# Fitting a Helical Minibinder to the Loops of a Cupredoxin-like Domain

A site built from loops asks a binder to cover nonpolar side chains while accommodating the hydroxyls, charges and backbone groups scattered among them. That was the problem posed by this EfeO-type cupredoxin-like domain-containing protein from unclassified Chloroflexota. None of the binders was made or assayed; structures and binding effects alike were computed.

Target sequence: MTIDLVTRNMAFDKTTITVPAGALMTINFDNQDSVPHNFALYTDSSAATSIFVGQTIGKGSLTYKFTAPSTPGSYFFRCDVHPTSMTGTFVVS

Starting minibinder, 82 residues: GESEEKEIEELFEKFVKYFQEFQKTGKVDKNLKYALLELYRAIKKSKDEEIKKEFRSLLEWLYNTVPDPEFRRVVRVLLKNL

Folding the sequences together gives this model.
């Protein structure tokens, strides 16, 4: 499953991503800020257990690839560099 | 002419280049530290309070993700003086 994810003005362009359980994910990540960002997926908002931690990049683009969780539910994503202001929900259904 | 924003953008690109080398090798080198310091100096002079706030977040993240003791001490000093 392919998702386009843009960061601009210290924000993701979407704060909810919904995918099928076990989906083979491709995230086309486009950082439009000079400040570095990433996409990182955790089991919950504590960020204690990572599922996928994307490479941190400056202005530019790259592709993240990972397998979505097989268990349906709500998961937590964020920019690790801006962990309180750049967050979202990764819904597995 | 070049602007403050363009200089800071170029310094972020330089820092990210060396940070990505650290991510590949696991080794903190002097170029990473110097790139961070150069970026800090440019941001410290800036009147853009938003870039300072975002750089503080980057410094906090670096402190928590780069295990090298000397590098962590550098980051802590920069946080205190930003």
């Amino acid at each position: 499953m392919t998702i386009d994810l843009v960061t601009r003005n210290m924000a993701f362009d979407k704060t909810t991503i919904t995918v099928p359980a076990g989906a083979l994910m491709t995230i086309n990540f486009d950082n439009q800020d000079s400040v570095p960002h990433n996409f990182a997926l955790y089991t919950d908002s504590s960020a204690a257990t990572s599922i996928f931690v994307g490479q941190t990049i400056g202005k530019g683009s790259l592709t993240y690839k990972f397998t979505a969780p097989s268990t349906p539910g709500s998961y937590f994503f964020r920019c690790d560099v801006h962990p309180t202001s750049m967050t979202g929900t990764f819904v597995v259904s | 002419g070049e602007s403050e924003e363009k200089e800071i953008e170029e310094l972020f690109e330089k820092f990210v280049k060396y940070f990505q080398e650290f991510q590949k090798t696991g080794k903190v080198d002097k170029n990473l530290k110097y790139a961070l310091l150069e970026l800090y100096r440019a941001i410290k002079k800036s009147k853009d309070e938003e870039i300072k706030k975002e750089f503080r977040s980057l410094l906090e993240w670096l402190y928590n993700t780069v295990p090298d003791p000397e590098f962590r001490r550098v980051v802590r000093v920069l946080l205190k003086n930003l």

The binder faced the site with helices 1 and 3. Each step mutated the parent, meaning the best design up to that point.

## 1. Glu9Thr

Glu9, on the binder's helix 1, lay against the target's Ser34. With Glu9Thr, predicted affinity decreased relative to the parent, which was kept. The variant could not be placed reliably on the target, so no contacts explained the loss.

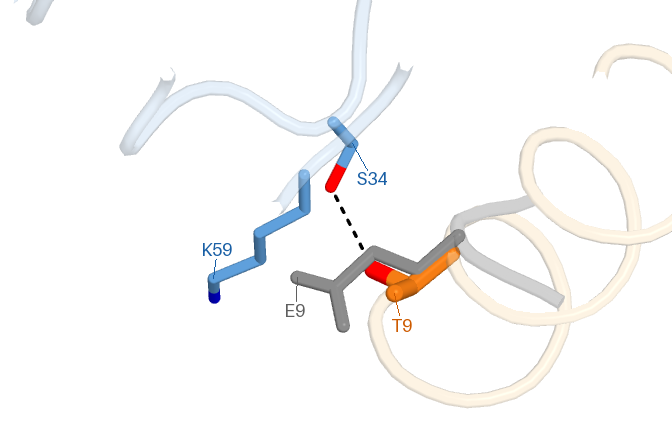
Glu9Thr near the target's Ser34 and Lys59, with the old side chain gray, the new one orange and target residues blue. Dashes in these pictures mark polar contacts in a single prediction; some don't hold up in repeat predictions, and the text doesn't count them.

## 2. Glu9Phe

Glu9Phe put an aromatic ring in place of the same glutamate beside the target's Ser34. Against the parent, it was predicted to lose on binding and was dropped. Its placement, too, was uncertain, leaving the cause open.

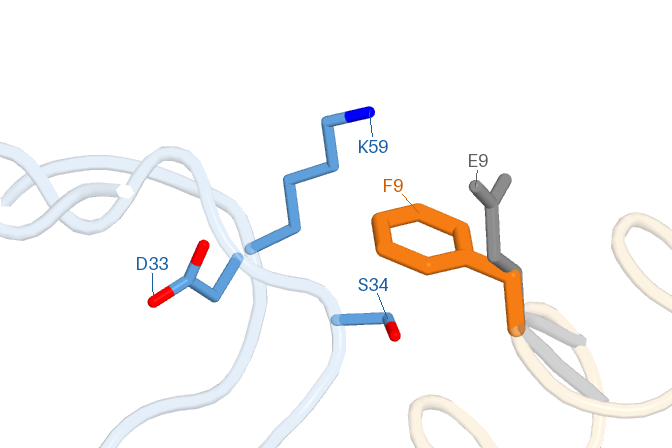
Glu9Phe, laid onto the earlier design's pose, with the target's Asp33, Ser34 and Lys59.

## 3. Trp61Tyr

On the binder's helix 3, Trp61 rested on the target's Thr56, Asp80 and Val81. Due to Trp61Tyr, the predicted interaction was greatly reinforced, and this variant became the parent. Tyrosine still covered Asp80 and Val81 and now hydrogen-bonded to Thr56. The phenol apparently suited this partly polar patch, offering a ring for packing and a hydroxyl for the threonine.

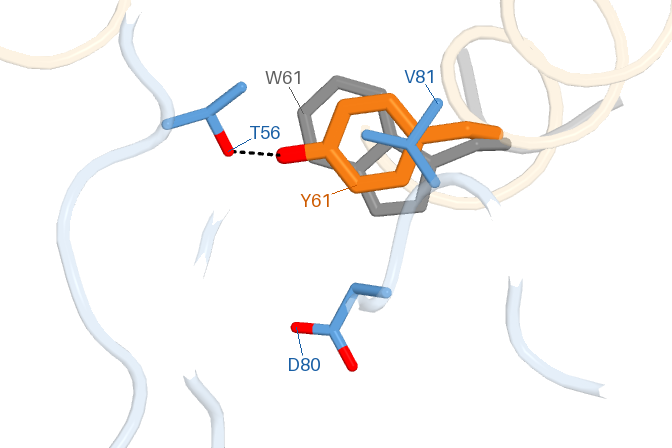
Trp61Tyr with the target's Thr56, Asp80 and Val81.

## 4. Glu9Phe

In the new parent, the binder's Glu9 touched the target's Ser34 and also formed a salt bridge with its Lys59. When Glu9Phe was modeled here, the complex was strongly destabilized, so glutamate stayed. The ring met both residues, but nonpolar contact evidently made a poor substitute for pairing opposite charges.

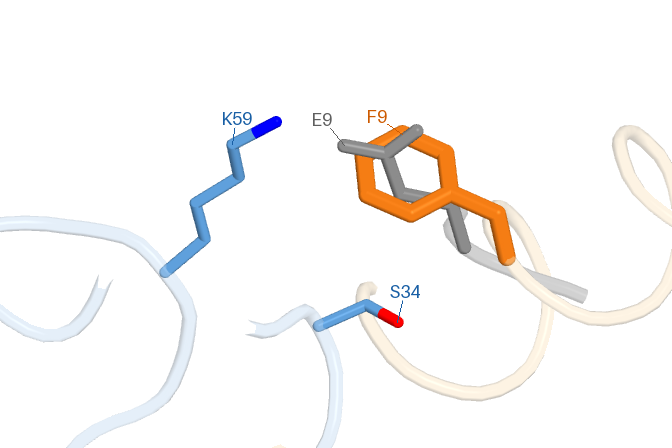
Glu9Phe with the target's Ser34 and Lys59.

## 5. Glu9Val

Glu9Val placed a short, branched hydrocarbon where glutamate had reached the target's Ser34 and Lys59. It probably impaired binding severely and was discarded. Valine touched only Ser34. With small and large nonpolar residues both faring badly, the missing charge seemed a better explanation than size.

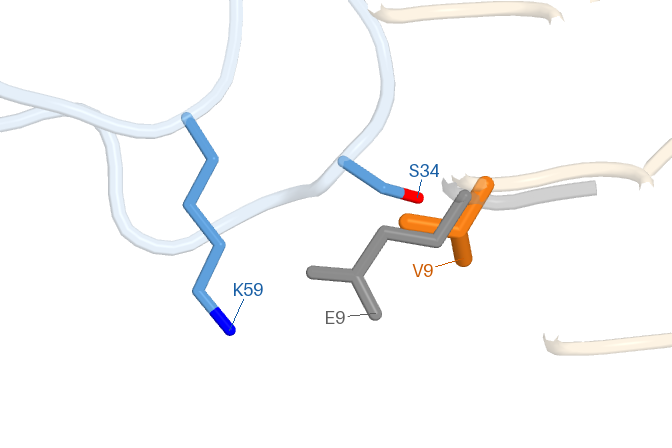
Glu9Val with the target's Ser34 and Lys59.

## 6. Tyr61Phe

Tyr61Phe removed just the hydroxyl from the binder residue that bonded to the target's Thr56 and covered Asp80 and Val81. Predicted affinity fell relative to the parent, and tyrosine was retained. Phenylalanine preserved the packing but lost the hydrogen bond, suggesting that the hydroxyl made a contribution of its own.

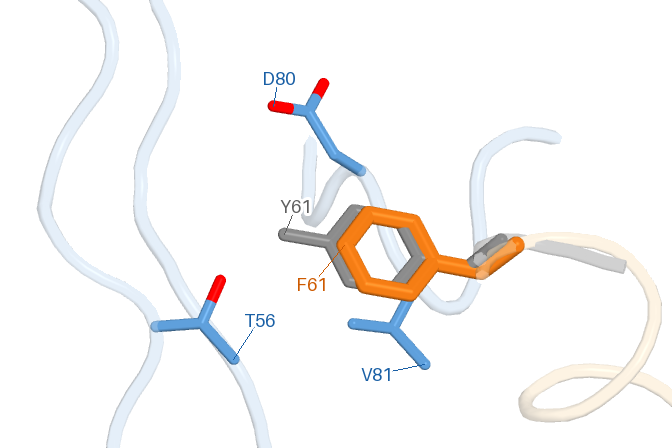
Tyr61Phe with the target's Thr56, Asp80 and Val81.

## 7. Glu9Thr

Glu9Thr was revisited now that the binder's glutamate paired with the target's Lys59 as well as touching Ser34. It was predicted to bind more weakly than the parent and was set aside. Threonine kept only the Ser34 contact. Its polarity may have made the loss milder than with valine, but a short, neutral side chain could not supply the salt bridge.

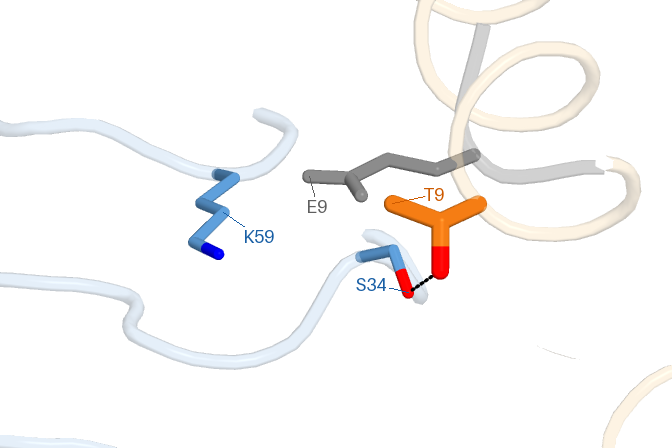
Glu9Thr with the target's Ser34 and Lys59.

## 8. Tyr61Leu

Tyr61Leu made an aliphatic residue of the tyrosine that engaged the target's Thr56, Asp80 and Val81. The mutation badly undermined the predicted interaction and was not kept. The binder settled in a different pose, with leucine against the target's His82 and Ser85. The aromatic ring had perhaps helped to fix the binder's orientation.

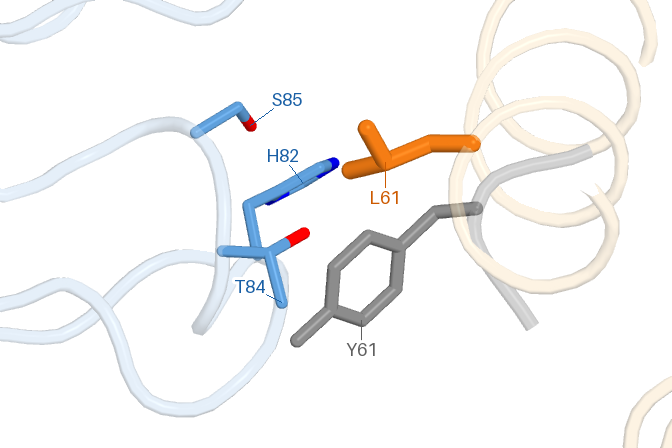
Tyr61Leu, with the old binder laid onto the new pose, beside the target's His82, Thr84 and Ser85.

## 9. Val16Asn

Val16, on the binder's helix 1, sat against the target's Pro36, Ile57 and Gly58. When Val16Asn was modeled, the complex was greatly stabilized, and the mutation joined Tyr61 in the parent.

Asparagine gave up Ile57, stayed against Pro36 and Gly58, and hydrogen-bonded to the backbone of the target's Ser34. Loops often leave backbone groups available, and satisfying one plausibly outweighed the lost nonpolar contact. The binder's hydrogen bond to the backbone of the target's Thr56 also passed from Gln20 to Gln23, so the benefit may not have been purely local.

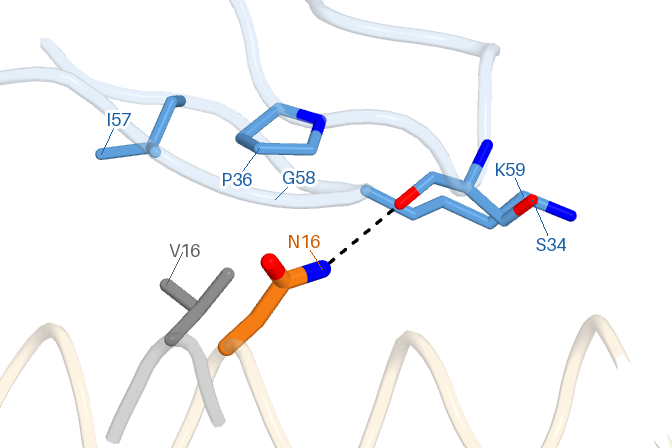
Val16Asn with the target's Ser34, Pro36, Ile57, Gly58 and Lys59.

## 10. Asp29Ser

Asp29 lay in a binder loop and had no persistent contact with the target. Asp29Ser probably made little difference to binding, and the parent stood. Serine was likewise out of contact, which presumably explained the indifference.

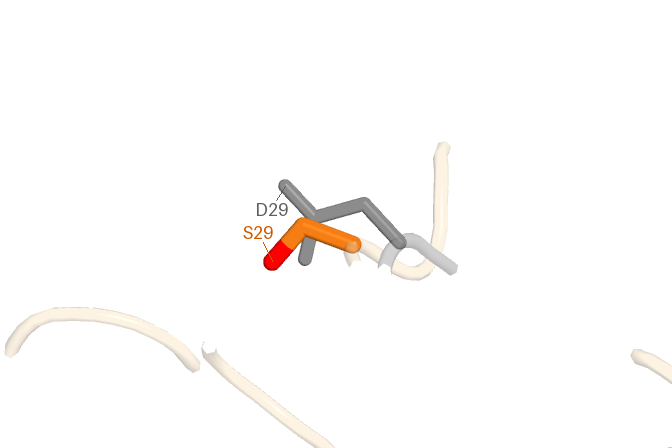
Asp29Ser, with no target residue near enough to be drawn.

## 11. Glu54Tyr

On the binder's helix 3, Glu54 touched the target's Met10 and hydrogen-bonded to its His82. The predicted affinity of Glu54Tyr roughly matched that of the parent, which was retained. Tyrosine packed against both residues, and a hydrogen bond to His82 now involved backbone. One set of contacts seemed to have been traded for another of similar worth.

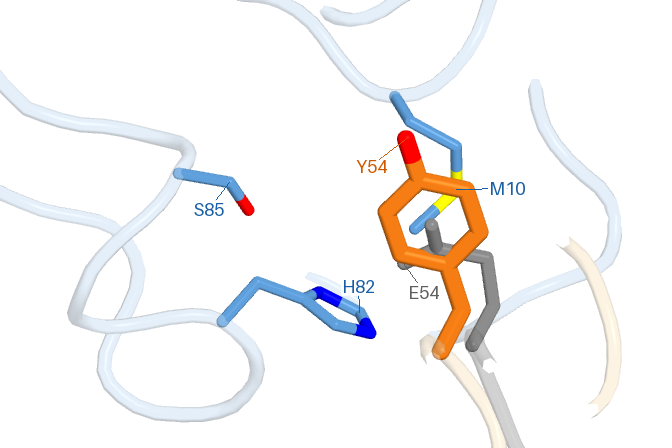
Glu54Tyr with the target's Met10, His82 and Ser85.

## 12. Phe12Tyr

Phe12, on the binder's helix 1, lay across the target's Ser34, Val35 and Pro36. Against the parent, Phe12Tyr was expected to win on binding, and it was carried forward. Tyrosine covered the same residues with no new hydrogen bond to the target, while the binder's Glu54 lost its bond to the target's His82. These contacts did not account for the gain.

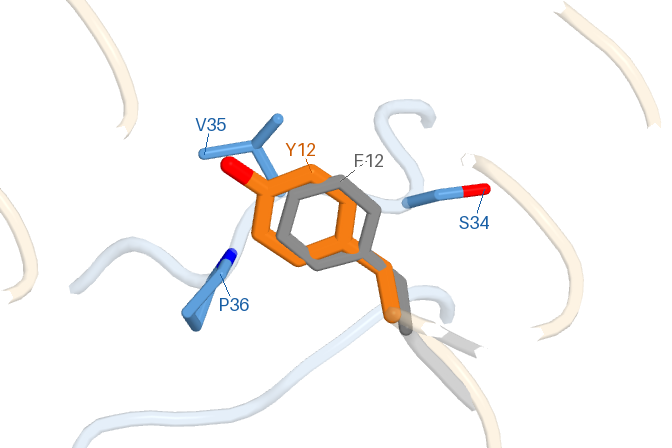
Phe12Tyr with the target's Ser34, Val35 and Pro36.

## 13. Tyr12Leu

Tyr12Leu exchanged the ring spanning the target's Ser34, Val35 and Pro36 for a smaller, branched side chain. The predicted interaction was weakened, so tyrosine remained. Leucine missed Pro36; the binder's Leu58 also lost that proline, and its Glu9 left the target's Ser34. Aromatic faces pack well against proline rings, which may be what leucine lacked.

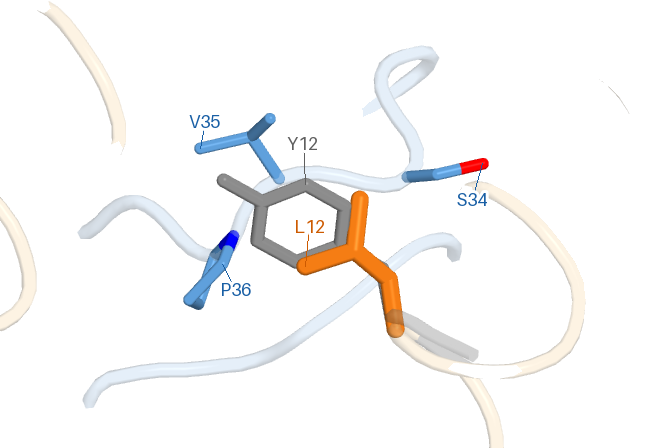
Tyr12Leu with the target's Ser34, Val35 and Pro36.

## 14. Tyr61Ser

The binder's Tyr61 now packed against the target's Thr56, Asp80 and Val81 while still hydrogen-bonding to Thr56. When Tyr61Ser was modeled, the complex was sharply destabilized, and the parent was kept. No dependable pose emerged. Serine's hydroxyl presumably lacked the reach and supporting surface that the ring had provided.

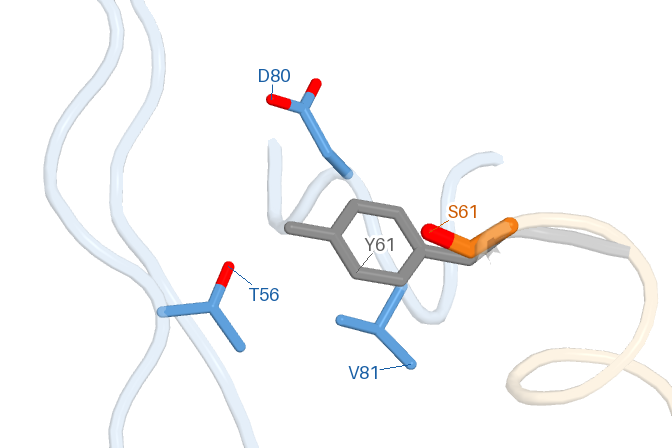
Tyr61Ser, laid onto the earlier design's pose, with the target's Thr56, Asp80 and Val81.

## 15. Tyr12Trp

Tyr12Trp enlarged the ring lying over the target's Ser34, Val35 and Pro36. It probably impaired binding and was not adopted. Tryptophan reached all three, but the binder's Glu9 lost the target's Ser34, and its Leu58 lost Val81. The bulkier indole may have kept these neighbors from seating properly.

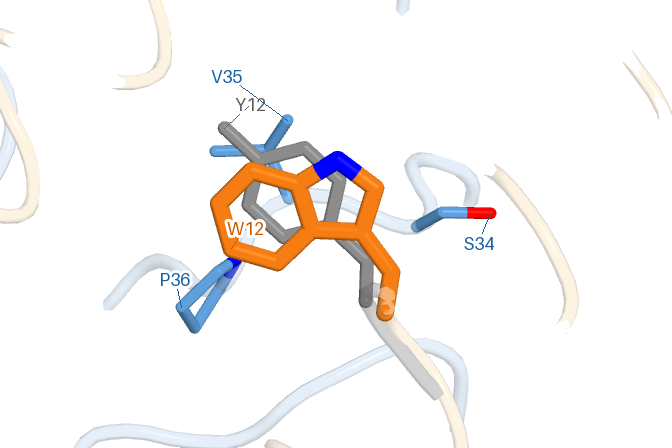
Tyr12Trp with the target's Ser34, Val35 and Pro36.

## 16. Leu58Phe

Leu58, on the binder's helix 3, bridged the target's Pro36 and Val81. With Leu58Phe, predicted affinity declined relative to the parent, and leucine stayed. Phenylalanine touched the same pair, so the contacts offered no explanation, though a rigid ring may have fitted the space less well.

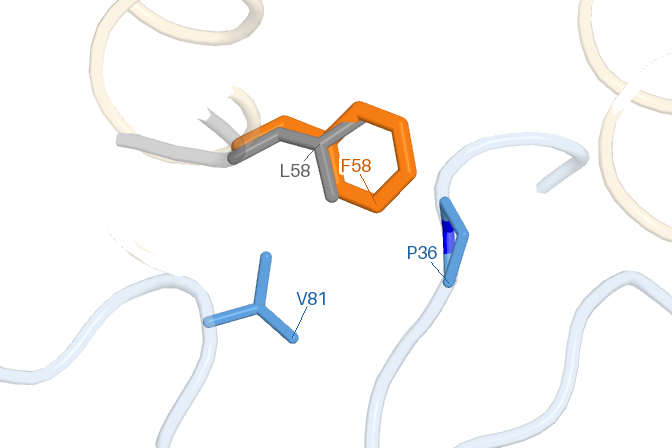
Leu58Phe with the target's Pro36 and Val81.

## 17. Tyr12Glu

Tyr12Glu introduced a carboxylate where the binder's ring had covered the target's Ser34, Val35 and Pro36. It lost heavily to the parent on predicted binding and was discarded. Glutamate touched and hydrogen-bonded to Ser34 but left Val35 and Pro36, and the binder's Leu58 also lost the proline. The new bond apparently could not repay the cost of uncovering that nonpolar surface.

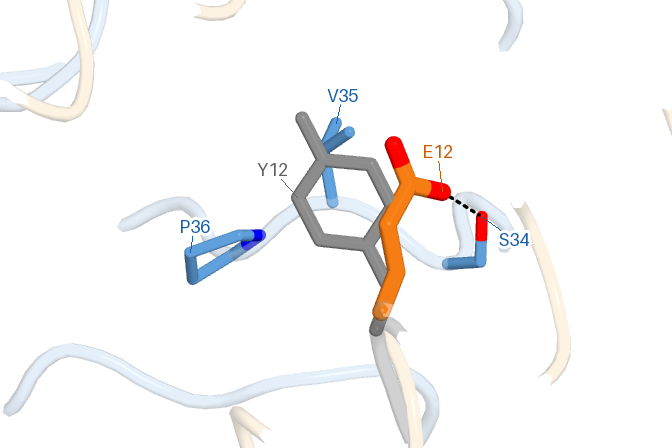
Tyr12Glu with the target's Ser34, Val35 and Pro36.

## 18. Glu13Gln

Glu13, on the binder's helix 1, only grazed the target's Ser34 and Lys59. Glu13Gln left the predicted interaction essentially undisturbed, and the parent was unchanged. Glutamine made no lasting contact, suggesting that this peripheral charge had contributed little.

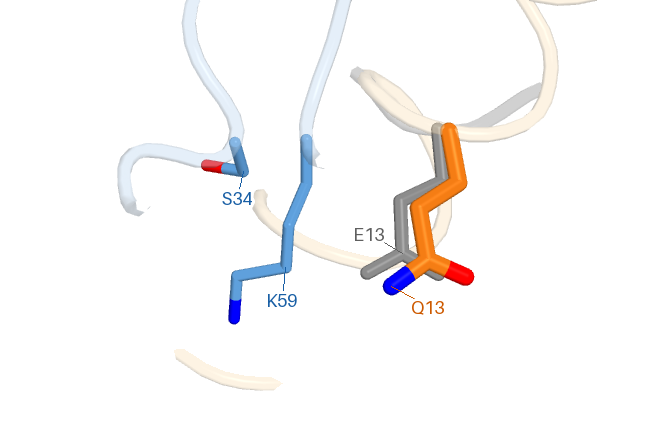
Glu13Gln with the target's Ser34 and Lys59.

## What the target asked of a binder

The best design was Phe12Tyr + Val16Asn + Trp61Tyr. It was predicted to bind far better than the starting binder, and its interface was modeled with confidence.

Final sequence: GESEEKEIEELYEKFNKYFQEFQKTGKVDKNLKYALLELYRAIKKSKDEEIKKEFRSLLEYLYNTVPDPEFRRVVRVLLKNL

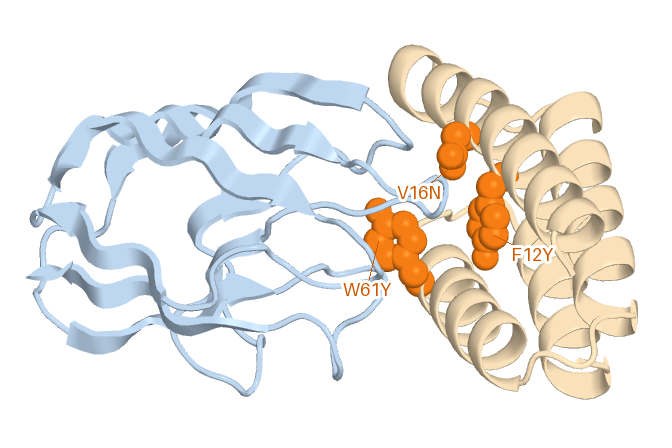
The whole final complex, with the target pale blue, the binder pale orange and side chains that differ from the start as orange spheres.

The predictions favored tyrosine at binder position 61, combining a ring over the target's Asp80 and Val81 with a hydrogen bond to Thr56. At position 16 they favored a small amide able to bond to the backbone of the target's Ser34. Position 12 did best with a single aromatic ring, preferably tyrosine, across the target's Ser34 to Pro36, and position 58 with leucine between Pro36 and Val81. Glutamate was preferred at position 9, although its salt bridge to the target's Lys59 was not a constant feature and was absent from the final model.

The binder's Phe19 against the target's Thr56, and the bonds from its Gln23 and Ser57 to the backbones of Thr56 and Val81, completed the core contacts but were never varied. Binder positions 13, 29 and 54 each tolerated the one substitution tried.

The predictions argued against neutral residues at binder position 9, tryptophan at 12 or 61, phenylalanine at 58, and loss of the ring at 12 or 61. Overall, they favored side chains sized to cover the loops' nonpolar patches, with polar groups placed to meet a partner without sacrificing that cover.